User: Which surface of its target, a Desulfomicrobium response regulator, does this nanobody cover?
Target: MSANILVIDDEESIRFTFCKFLAEKGNNVCTSKNLLDSLLKMKETIYDVIIVDIILSDGCGFDVLKKVDRNEVETQVIIMTAYPTIETLDMSFEMHAADYIIKPIRQNELISSVNNIIQSKLSLRKKNSQQI
Starting nanobody: QVQLQESGGGLVQAGGSLRLSCAASGSLSNIRYMGWYRQAPGKQRELVAAILSGGSALYANSVKGRFTISRDNAANTVYLQMNSLKPEDTAVYYCNVARLGSTLSYEHYWGQGTQVTVSS

Predicted complex (target, then binder):
């Protein structure tokens, strides 16, 4: 089952590498270089998973989390950073991020994080379907 | 269903050391984070140290250089070595585990808390 994924990072090498890794698994992957472009894309498409760097040239990746309803199962947000702190980890808990990952990340760890989310979404969809 | 058992708190003089332990049991798959919060009387609970599943350790600025978090993966136990203790470190310390469960956000589990009192 493929998922729609948005990768938001101002570093081209991260956007390229993450897109390659995730698309090889059959996902539909889009990228954004900054916060503004990401918010425009989010208006056009409902993504299953958004992966966003905390530090963006025009803002903070946590603003993407604010745009996603915190009780929605449809879009899940992974926070990523090369500069982890206790404060941003705790904020990711408070704002209900689906995961908090530290760059550089191994390919298998990135894939595992995304797949855990996709499998959990599928499981919740089956449960909701059976209740109807 | 994760159960946490904390130990190692107590009374110590300023400059002293304590070692906290937190053993996790129950449904231990998909643990992404283990760590320690503390809460002093009348204050908000604060996260002071965390170790992520990849082994990265993070610390609040107030304890950096004095506290060390470590993990025994085989025993599912996290430790907090607290050195150079100050009276302002006096608090109840809570073990916290976050795992990915059947929800799409972290499931947090808490220990009962262990008192640390640092006298001047």
């Amino acid at each position: 089952m493929s998922a729609n994924i948005l990768v938001i990072d101002d570093e081209e090498s991260i956007r390229f590498t993450f897109c390659k890794f995730l698309a090889e698994k059959g996902n539909n992957v889009c990228t954004s270089k900054n916060l503004l472009d990401s918010l425009l894309k989010m208006k056009e498409t409902i993504y299953d998973v958004i992966i966003v760097d905390i530090i963006l040239s025009d803002g903070c990746g946590f603003d993407v989390l604010k745009k996603v309803d915190r009780n929605e199962v449809e879009t899940q947000v992974i926070i990523m950073t090369a500069y982890p702190t206790i404060e941003t980890l705790d904020m990711s808990f408070e704002m209900h991020a689906a995961d908090y990952i530290i760059k550089p990340i191994r390919q298998n760890e990135l894939i595992s994080s995304v797949n855990n989310i996709i499998q959990s979404k599928l499981s919740l969809r089956k449960k909701n379907s059976q209740q109807i | 269903q994760v159960q946490l058992q904390e130990s190692g708190g107590g009374l110590v003089q300023a400059g002293g050391s304590l070692r906290l332990s937190c053993a996790a049991s129950g449904s231990l798959s998909n643990i992404r984070y283990m760590g320690w919060y503390r809460q002093a009387p009348g204050k908000q609970r604060e996260l002071v140290a965390a170790i992520l599943s990849g082994g990265s350790a993070l610390y609040a600025n107030s304890v950096k250089g004095r506290f060390t978090i470590s993990r025994d993966n085989a025993a599912n136990t996290v430790y907090l070595q607290m050195n150079s203790l100050k009276p302002e470190d006096t608090a109840v310390y809570y073990c916290n585990v976050a795992r990915l469960g059947s929800t799409l956000s972290y499931e947090h589990y808490w220990g009962q808390g262990t008192q640390v009192t640092v006298s001047s």

Expert: It covers helical surface around target Leu89, Phe93 and Ser120, and the strand carrying Asp99 and Ile102. Numbering runs sequentially along each chain, without an antibody scheme. Every structure and binding outcome here is computed; nothing is measured.

User: What do binder mutations p.Leu100Tyr, p.Leu104Thr and p.Ser105Tyr do in CDR3? Leu104 lies against target Val73, Gln76, Ser120, Lys121 and Leu124; the others make only glancing contact.

Expert: Predicted binding is essentially unchanged, so the starting design remains the parent. The tyrosines reach target Asp99 and His96, but Thr104 gives up Val73 and Leu124. Gains and losses may cancel.

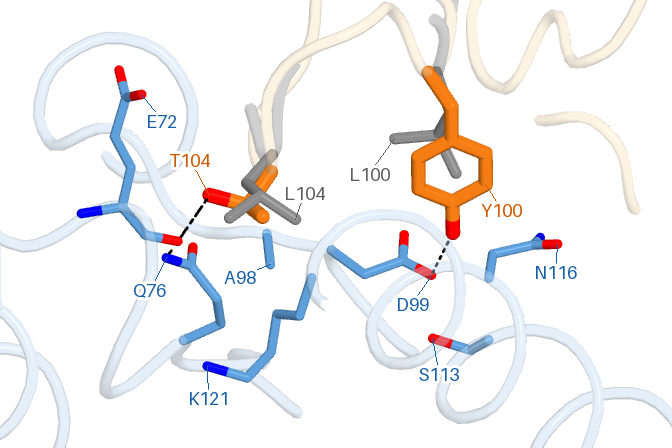
Sites of p.Leu104Thr and p.Leu100Tyr with target Gln76, Asp99 and Lys121, with old side chains gray, new ones orange and target residues blue. Here and below, any dashes link polar atoms that lie close in one sampled model; only those that persist from model to model count as bonds in the text.

User: And p.Arg32Lys, p.Gly54Thr, p.Ser56Phe and p.Leu100Tyr? In CDR1, Arg32 salt-bridges target Asp99; the others contribute little contact.

Expert: This variant is predicted to bind more tightly and becomes the parent. Lys32 keeps the bridge, binder Tyr100 hydrogen-bonds to target Asp99, and Phe56 in CDR2 covers target Pro84 and Ile102. Burying that nonpolar patch plausibly helps, though the credit cannot be divided.

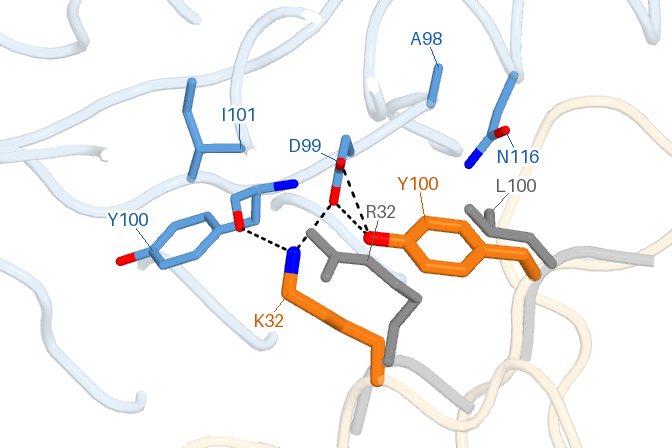
Mutations p.Arg32Lys and p.Leu100Tyr with target Asp99 and Tyr100.

User: What about p.Leu52Phe, p.Tyr59Trp, p.Tyr100Asp and p.Ser105Arg? Leu52 and Tyr59 graze target Ile102 and Ile86, binder Tyr100 bonds to target Asp99, and Ser105 meets target His96.

Expert: They are predicted to destabilize the complex greatly. Phe52 adds packing, but Asp100 loses the hydrogen bond and may be repelled by target Asp99.

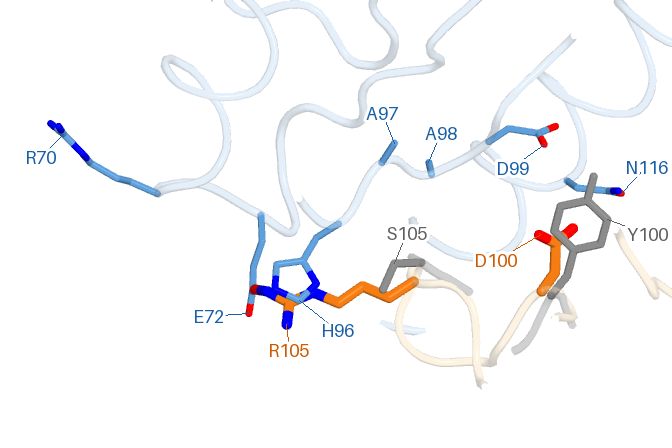
Mutations p.Ser105Arg and p.Tyr100Asp with target His96 and Asp99.

User: How do p.Leu52Lys, p.Tyr59Phe and p.Ser102Ile fare? The old residues brush target Ile102, Ile86 and Leu124, respectively.

Expert: Weaker binding is predicted. Lys52 forms a salt bridge with target Glu109, while binder Tyr100 lets go of target Asp99. A charge may sit poorly beside the nonpolar patch.

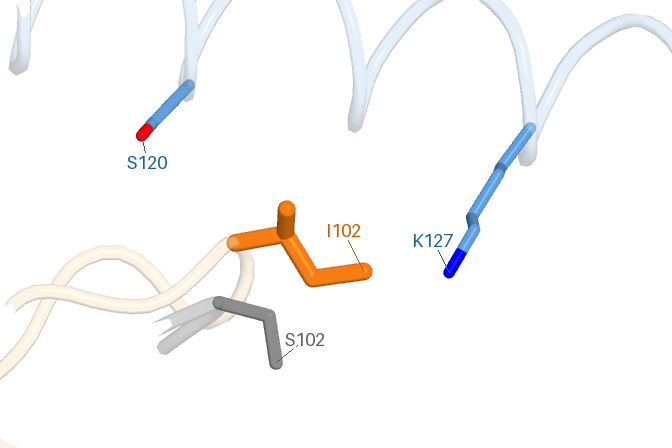
Mutation p.Ser102Ile with target Ser120 and Lys127.

User: Take p.Lys32Arg, p.Arg99Lys, p.Tyr100Leu and p.His108Met. Binder Lys32 and Tyr100 engage target Asp99, His108 rests on target Phe93, and Arg99 has no lasting partner.

Expert: The variant is predicted to bind more weakly. Arg32 retains the salt bridge but lacks lysine's bond to the target backbone, and Leu100 hardly reaches the surface. Either loss could contribute.

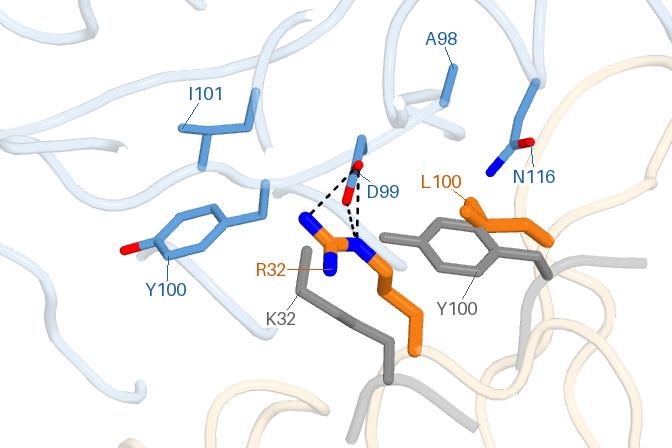
Mutations p.Lys32Arg and p.Tyr100Leu with target Asp99 and Tyr100.

User: What of p.Phe56Trp alone, where the ring covers target Pro84 and Ile102?

Expert: It is predicted to destabilize the complex. Trp56 keeps only Ile102, and binder Tyr33 loses a hydrogen bond to the target backbone. The larger ring probably fits this patch less well.

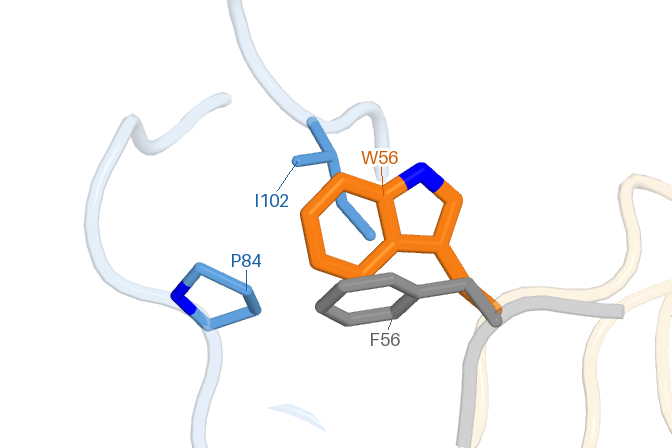
Mutation p.Phe56Trp with target Pro84 and Ile102.

User: And p.His108Leu, at a position touching target Phe93?

Expert: Predicted binding weakens. Leucine still touches Phe93, so the contacts offer no explanation, though histidine's flat ring may suit an aromatic partner better.

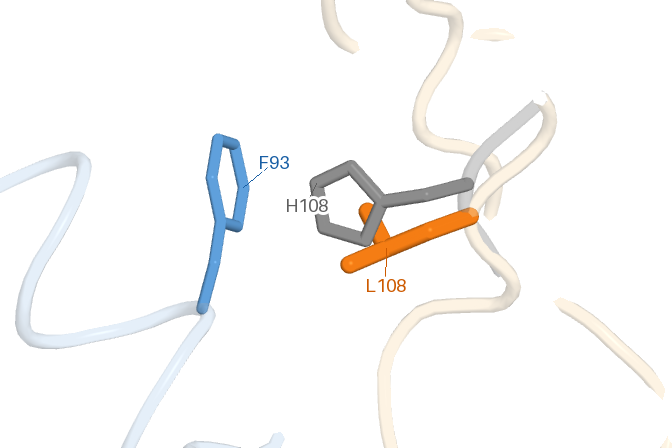
Mutation p.His108Leu with target Phe93.

User: Consider p.Leu58Thr, p.Ala98Met, p.Ser102Gly and p.Leu104Met. Leu58 spans target Pro84, Thr85, Ile86 and Leu89; binder Ala98 meets target Phe93; Ser102 and Leu104 adjoin the helix bearing target Leu124.

Expert: Much weaker binding is predicted, and the model cannot place the nanobody reliably. Losing leucine's nonpolar bulk at 58 might matter, but new contacts cannot be assessed.

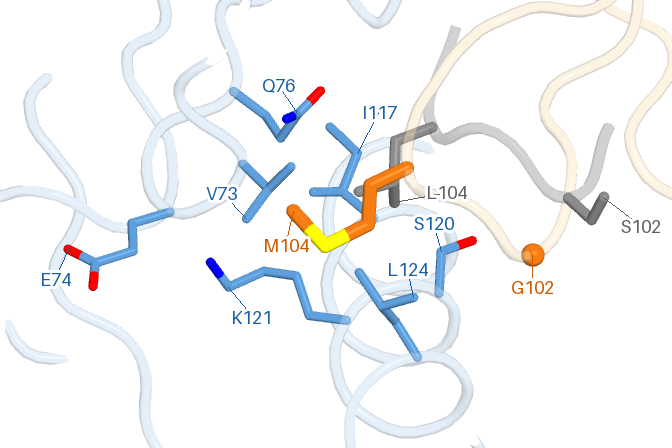
Mutations p.Leu104Met and p.Ser102Gly with target Val73, Gln76 and Leu124.

User: What does p.Tyr106Ile do? This CDR3 tyrosine lies on target Phe93 and hydrogen-bonds to target Asp99 and the Tyr100 backbone.

Expert: It is predicted to stabilize the complex and is carried forward. Ile106 keeps only Phe93, while binder Lys32 now packs against target Phe93 and Asp99. A smaller side chain may give its neighbors room, outweighing the lost hydrogen bonds.

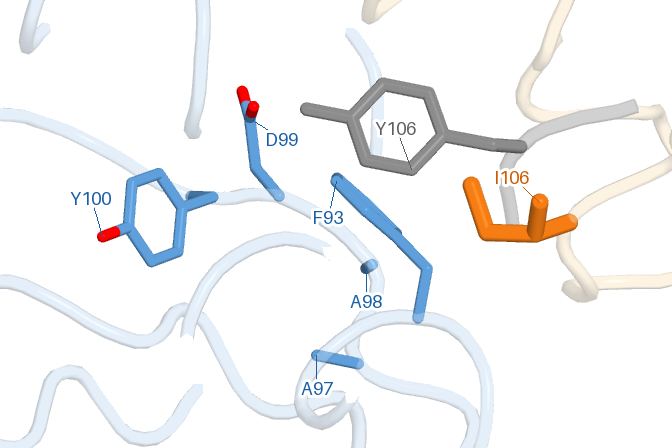
Mutation p.Tyr106Ile with target Phe93, Asp99 and Tyr100.

User: And p.Tyr59Asp, where tyrosine skims target Ile86?

Expert: Predicted binding hardly changes, and the parent stays. Aspartate also just skims Ile86, suggesting a peripheral, tolerant position.

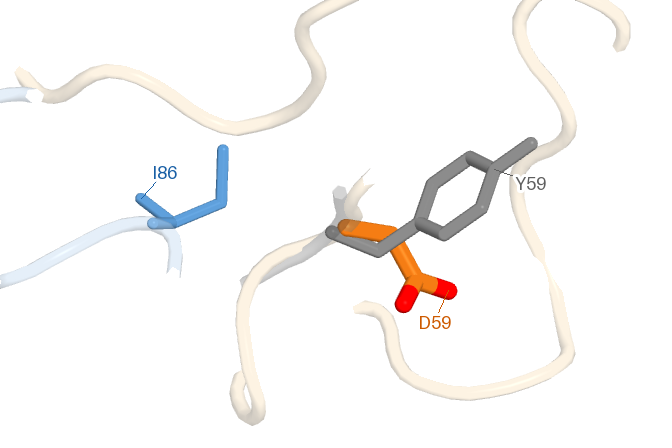
Mutation p.Tyr59Asp with target Ile86.

User: How about p.Asn30Asp, p.Tyr59Ile and p.Tyr100Glu? Asn30 and Tyr59 touch lightly, while binder Tyr100 now bonds to target Gln76 and covers target Ala98 and Ile117.

Expert: This combination is predicted to bind more weakly. Asp30 has no steady partner, and Glu100 hydrogen-bonds to target Ser120 but probably cannot replace the ring's packing.

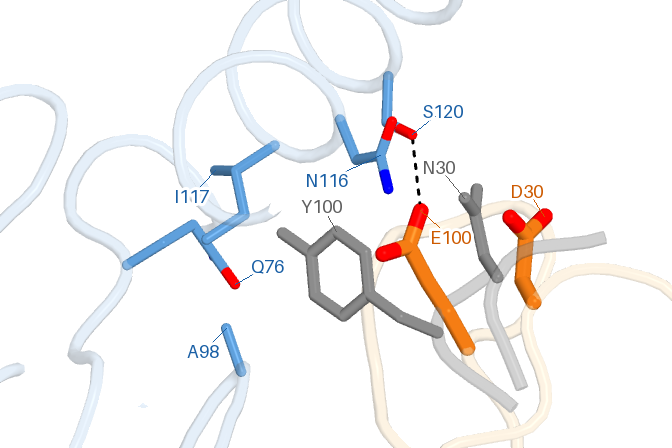
Mutations p.Tyr100Glu and p.Asn30Asp with target Gln76, Ile117 and Ser120.

User: Then p.Asn30Ala, p.Tyr100Lys, p.Leu104Val and p.Ile106Leu? In order, the old residues touch target Asn116 faintly, Gln76 and Ile117, the Leu124 helix, and Phe93.

Expert: A large destabilization is predicted. Lys100 makes only light contact, Val104 falls short of target Leu124, and binder Lys32 leaves target Phe93. Several packing losses likely add up.

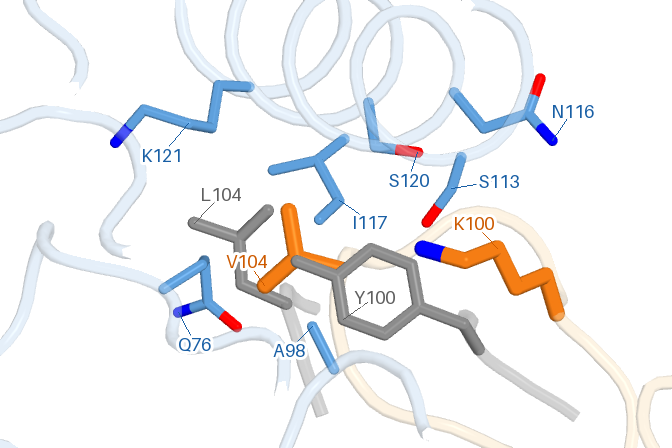
Mutations p.Leu104Val and p.Tyr100Lys with target Gln76, Ile117 and Lys121.

User: What follows from p.Lys32Arg, p.Ala98Val and p.Thr103Asp? Lys32 contacts target Phe93 and Asp99; the other two lack steady partners.

Expert: Tighter binding is predicted, making this the parent. Arg32 keeps the salt bridge and adds hydrogen bonds to target Asn116 and the Ala98 backbone. Val98 reaches target Phe93, while Asp103 contributes little contact. Arginine's extra donors and valine's bulk may both help, but arginine also appears in an earlier weaker variant, so context could matter.

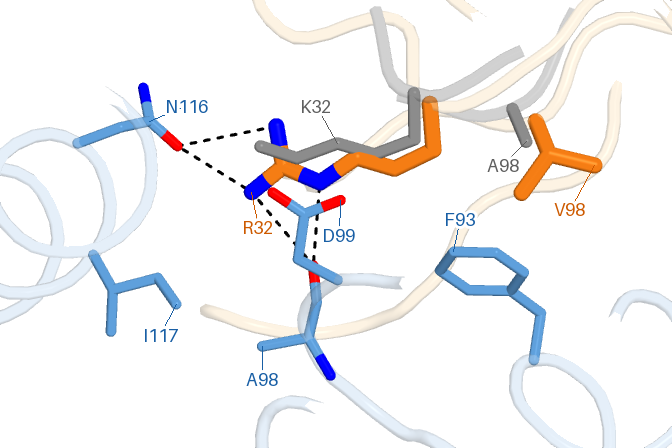
Mutations p.Lys32Arg and p.Ala98Val with target Phe93, Asp99 and Asn116.

User: And p.Thr54Ile, p.Tyr59Phe, p.Tyr100Thr and p.Ser102Phe? Binder Tyr100 holds target Gln76, Ala98 and Ile117; the rest are marginal contacts.

Expert: They are predicted to destabilize the complex. Thr100 only grazes target Ala98, and binder Asn30 and Arg32 lose their bonds to target Asn116. The tyrosine may support that network.

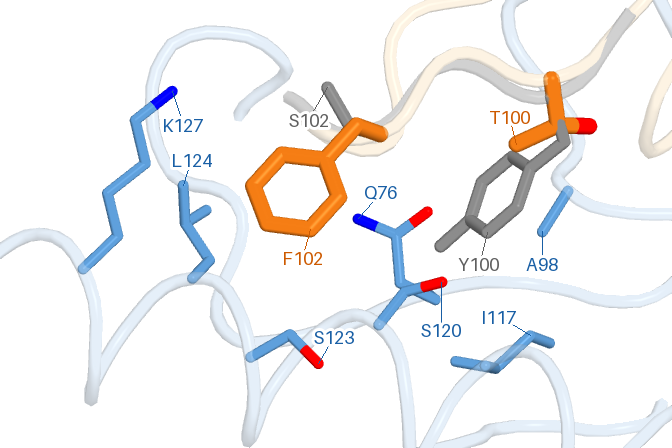
Mutations p.Tyr100Thr and p.Ser102Phe with target Gln76, Ile117 and Leu124.

User: What about the reversion p.Ile106Tyr? Isoleucine now rests against target Phe93, His96 and Ala97.

Expert: It is predicted to bind more weakly. Tyrosine bonds to the backbone of target Phe93 but loses Ala97. Swaps in both directions thus favor isoleucine, probably for its compact shape.

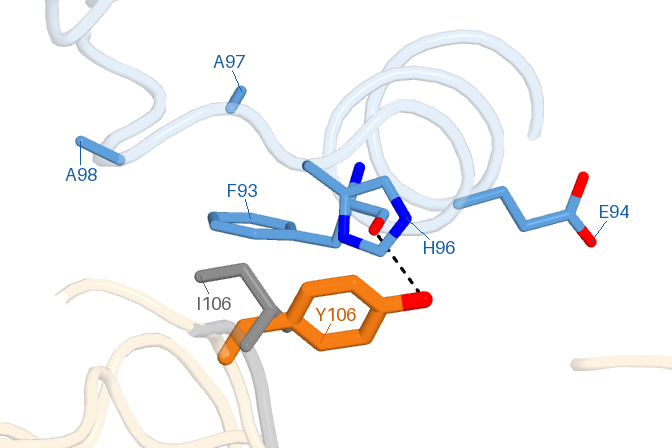
Mutation p.Ile106Tyr with target Phe93, His96 and Ala97.

User: And p.Arg32His, given arginine's links to target Phe93, Ala98, Asp99 and Asn116?

Expert: The prediction is a less stable complex. Histidine hydrogen-bonds to Asp99 but loses the salt bridge and the Asn116 bond, likely because it is shorter and mostly uncharged.

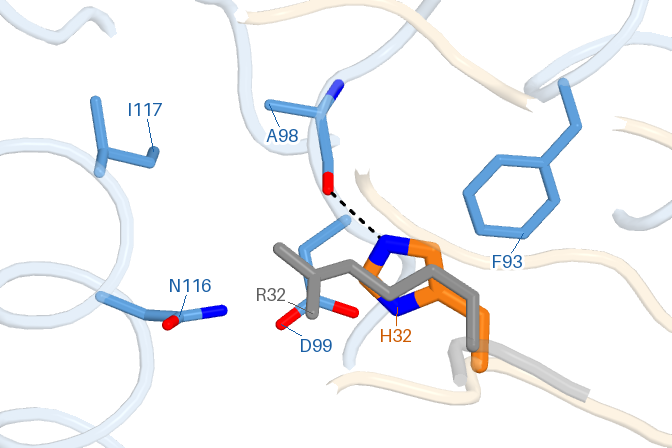
Mutation p.Arg32His with target Asp99 and Asn116.

User: Take p.Tyr33Trp, p.Phe56Tyr, p.Tyr100Trp and p.Asp103Tyr. Tyr33 covers target Leu89 and Phe93, Phe56 target Pro84 and Ile102, and binder Tyr100 target Gln76 and Ile117; Asp103 skims target Leu124.

Expert: Far weaker binding is predicted. Trp33 and Tyr56 keep their partners and Tyr103 gains some, but Trp100 moves from target Gln76 toward Asp99, and binder Asn30 and Arg32 each lose a hydrogen bond. Crowding is a possible cause.

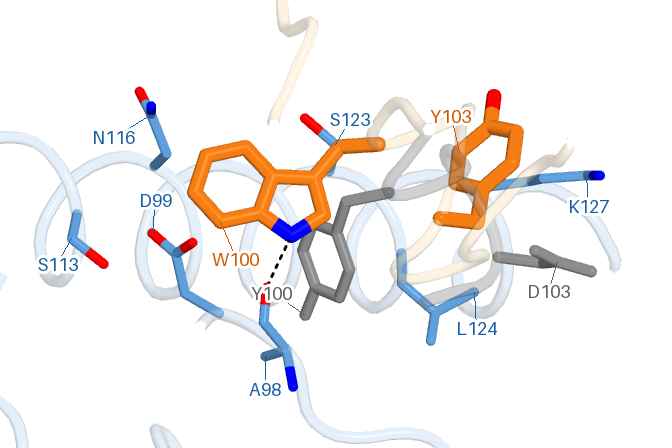
Mutations p.Tyr100Trp and p.Asp103Tyr with target Asp99, Asn116 and Leu124.

User: How do p.Arg32Lys, p.Phe56Trp, p.Leu58Ile and p.Val98Asn fare? Arg32 bridges to target Asp99, Phe56 and Leu58 share the patch around target Pro84, and Val98 meets target Phe93.

Expert: They are predicted to destabilize the complex severely. Lys32 lacks arginine's extra hydrogen bonds, Trp56 again misses target Pro84, Ile58 loses target Leu89, and binder Tyr37 releases target Asp90. The damage probably accumulates across sites.

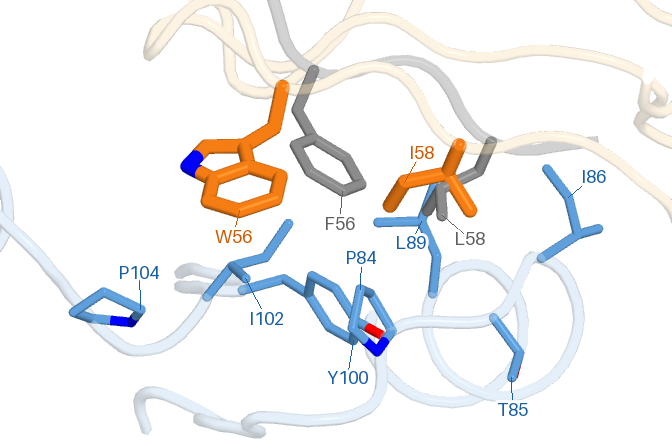
Mutations p.Leu58Ile and p.Phe56Trp with target Pro84, Leu89 and Ile102.

User: Which design comes out best?

Expert: The current parent, predicted to bind far more tightly than the start, with a confidently modelled interface. It carries p.Gly54Thr, p.Ser56Phe, p.Ala98Val, p.Leu100Tyr, p.Thr103Asp and p.Tyr106Ile, with Arg32 restored.
Final nanobody: QVQLQESGGGLVQAGGSLRLSCAASGSLSNIRYMGWYRQAPGKQRELVAAILSTGFALYANSVKGRFTISRDNAANTVYLQMNSLKPEDTAVYYCNVVRYGSDLSIEHYWGQGTQVTVSS

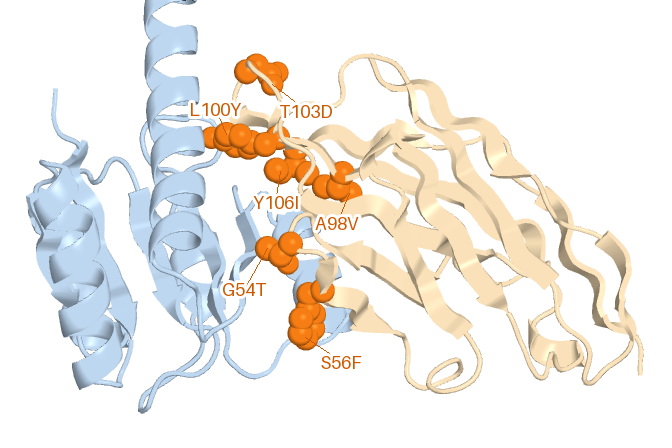
The final complex, with the target pale blue, the binder pale orange and changed side chains as orange spheres.

User: So what does this target want from a binder?

Expert: The predictions favor closely fitted nonpolar packing around a polar anchor. Binder Tyr33, Val98 and Ile106 surround target Phe93, while Leu52, Phe56 and Leu58 cover the patch formed by target Pro84, Leu89 and Ile102. Framework Tyr37 and Leu47 meet target Asp90.

The anchor is a long positive side chain at binder position 32, arginine in the best design, paired with target Asp99. In CDR3, tyrosine at 100 suits target Gln76 and Ile117, and leucine at 104 reaches target Leu124, though both preferences rest on combined mutations. Position 59 appears tolerant.

Single mutations argue against histidine at 32, tryptophan at 56, tyrosine at 106 and leucine replacing His108. Less certainly, the predictions discourage small or charged residues at 100 and enlarging several side chains at once.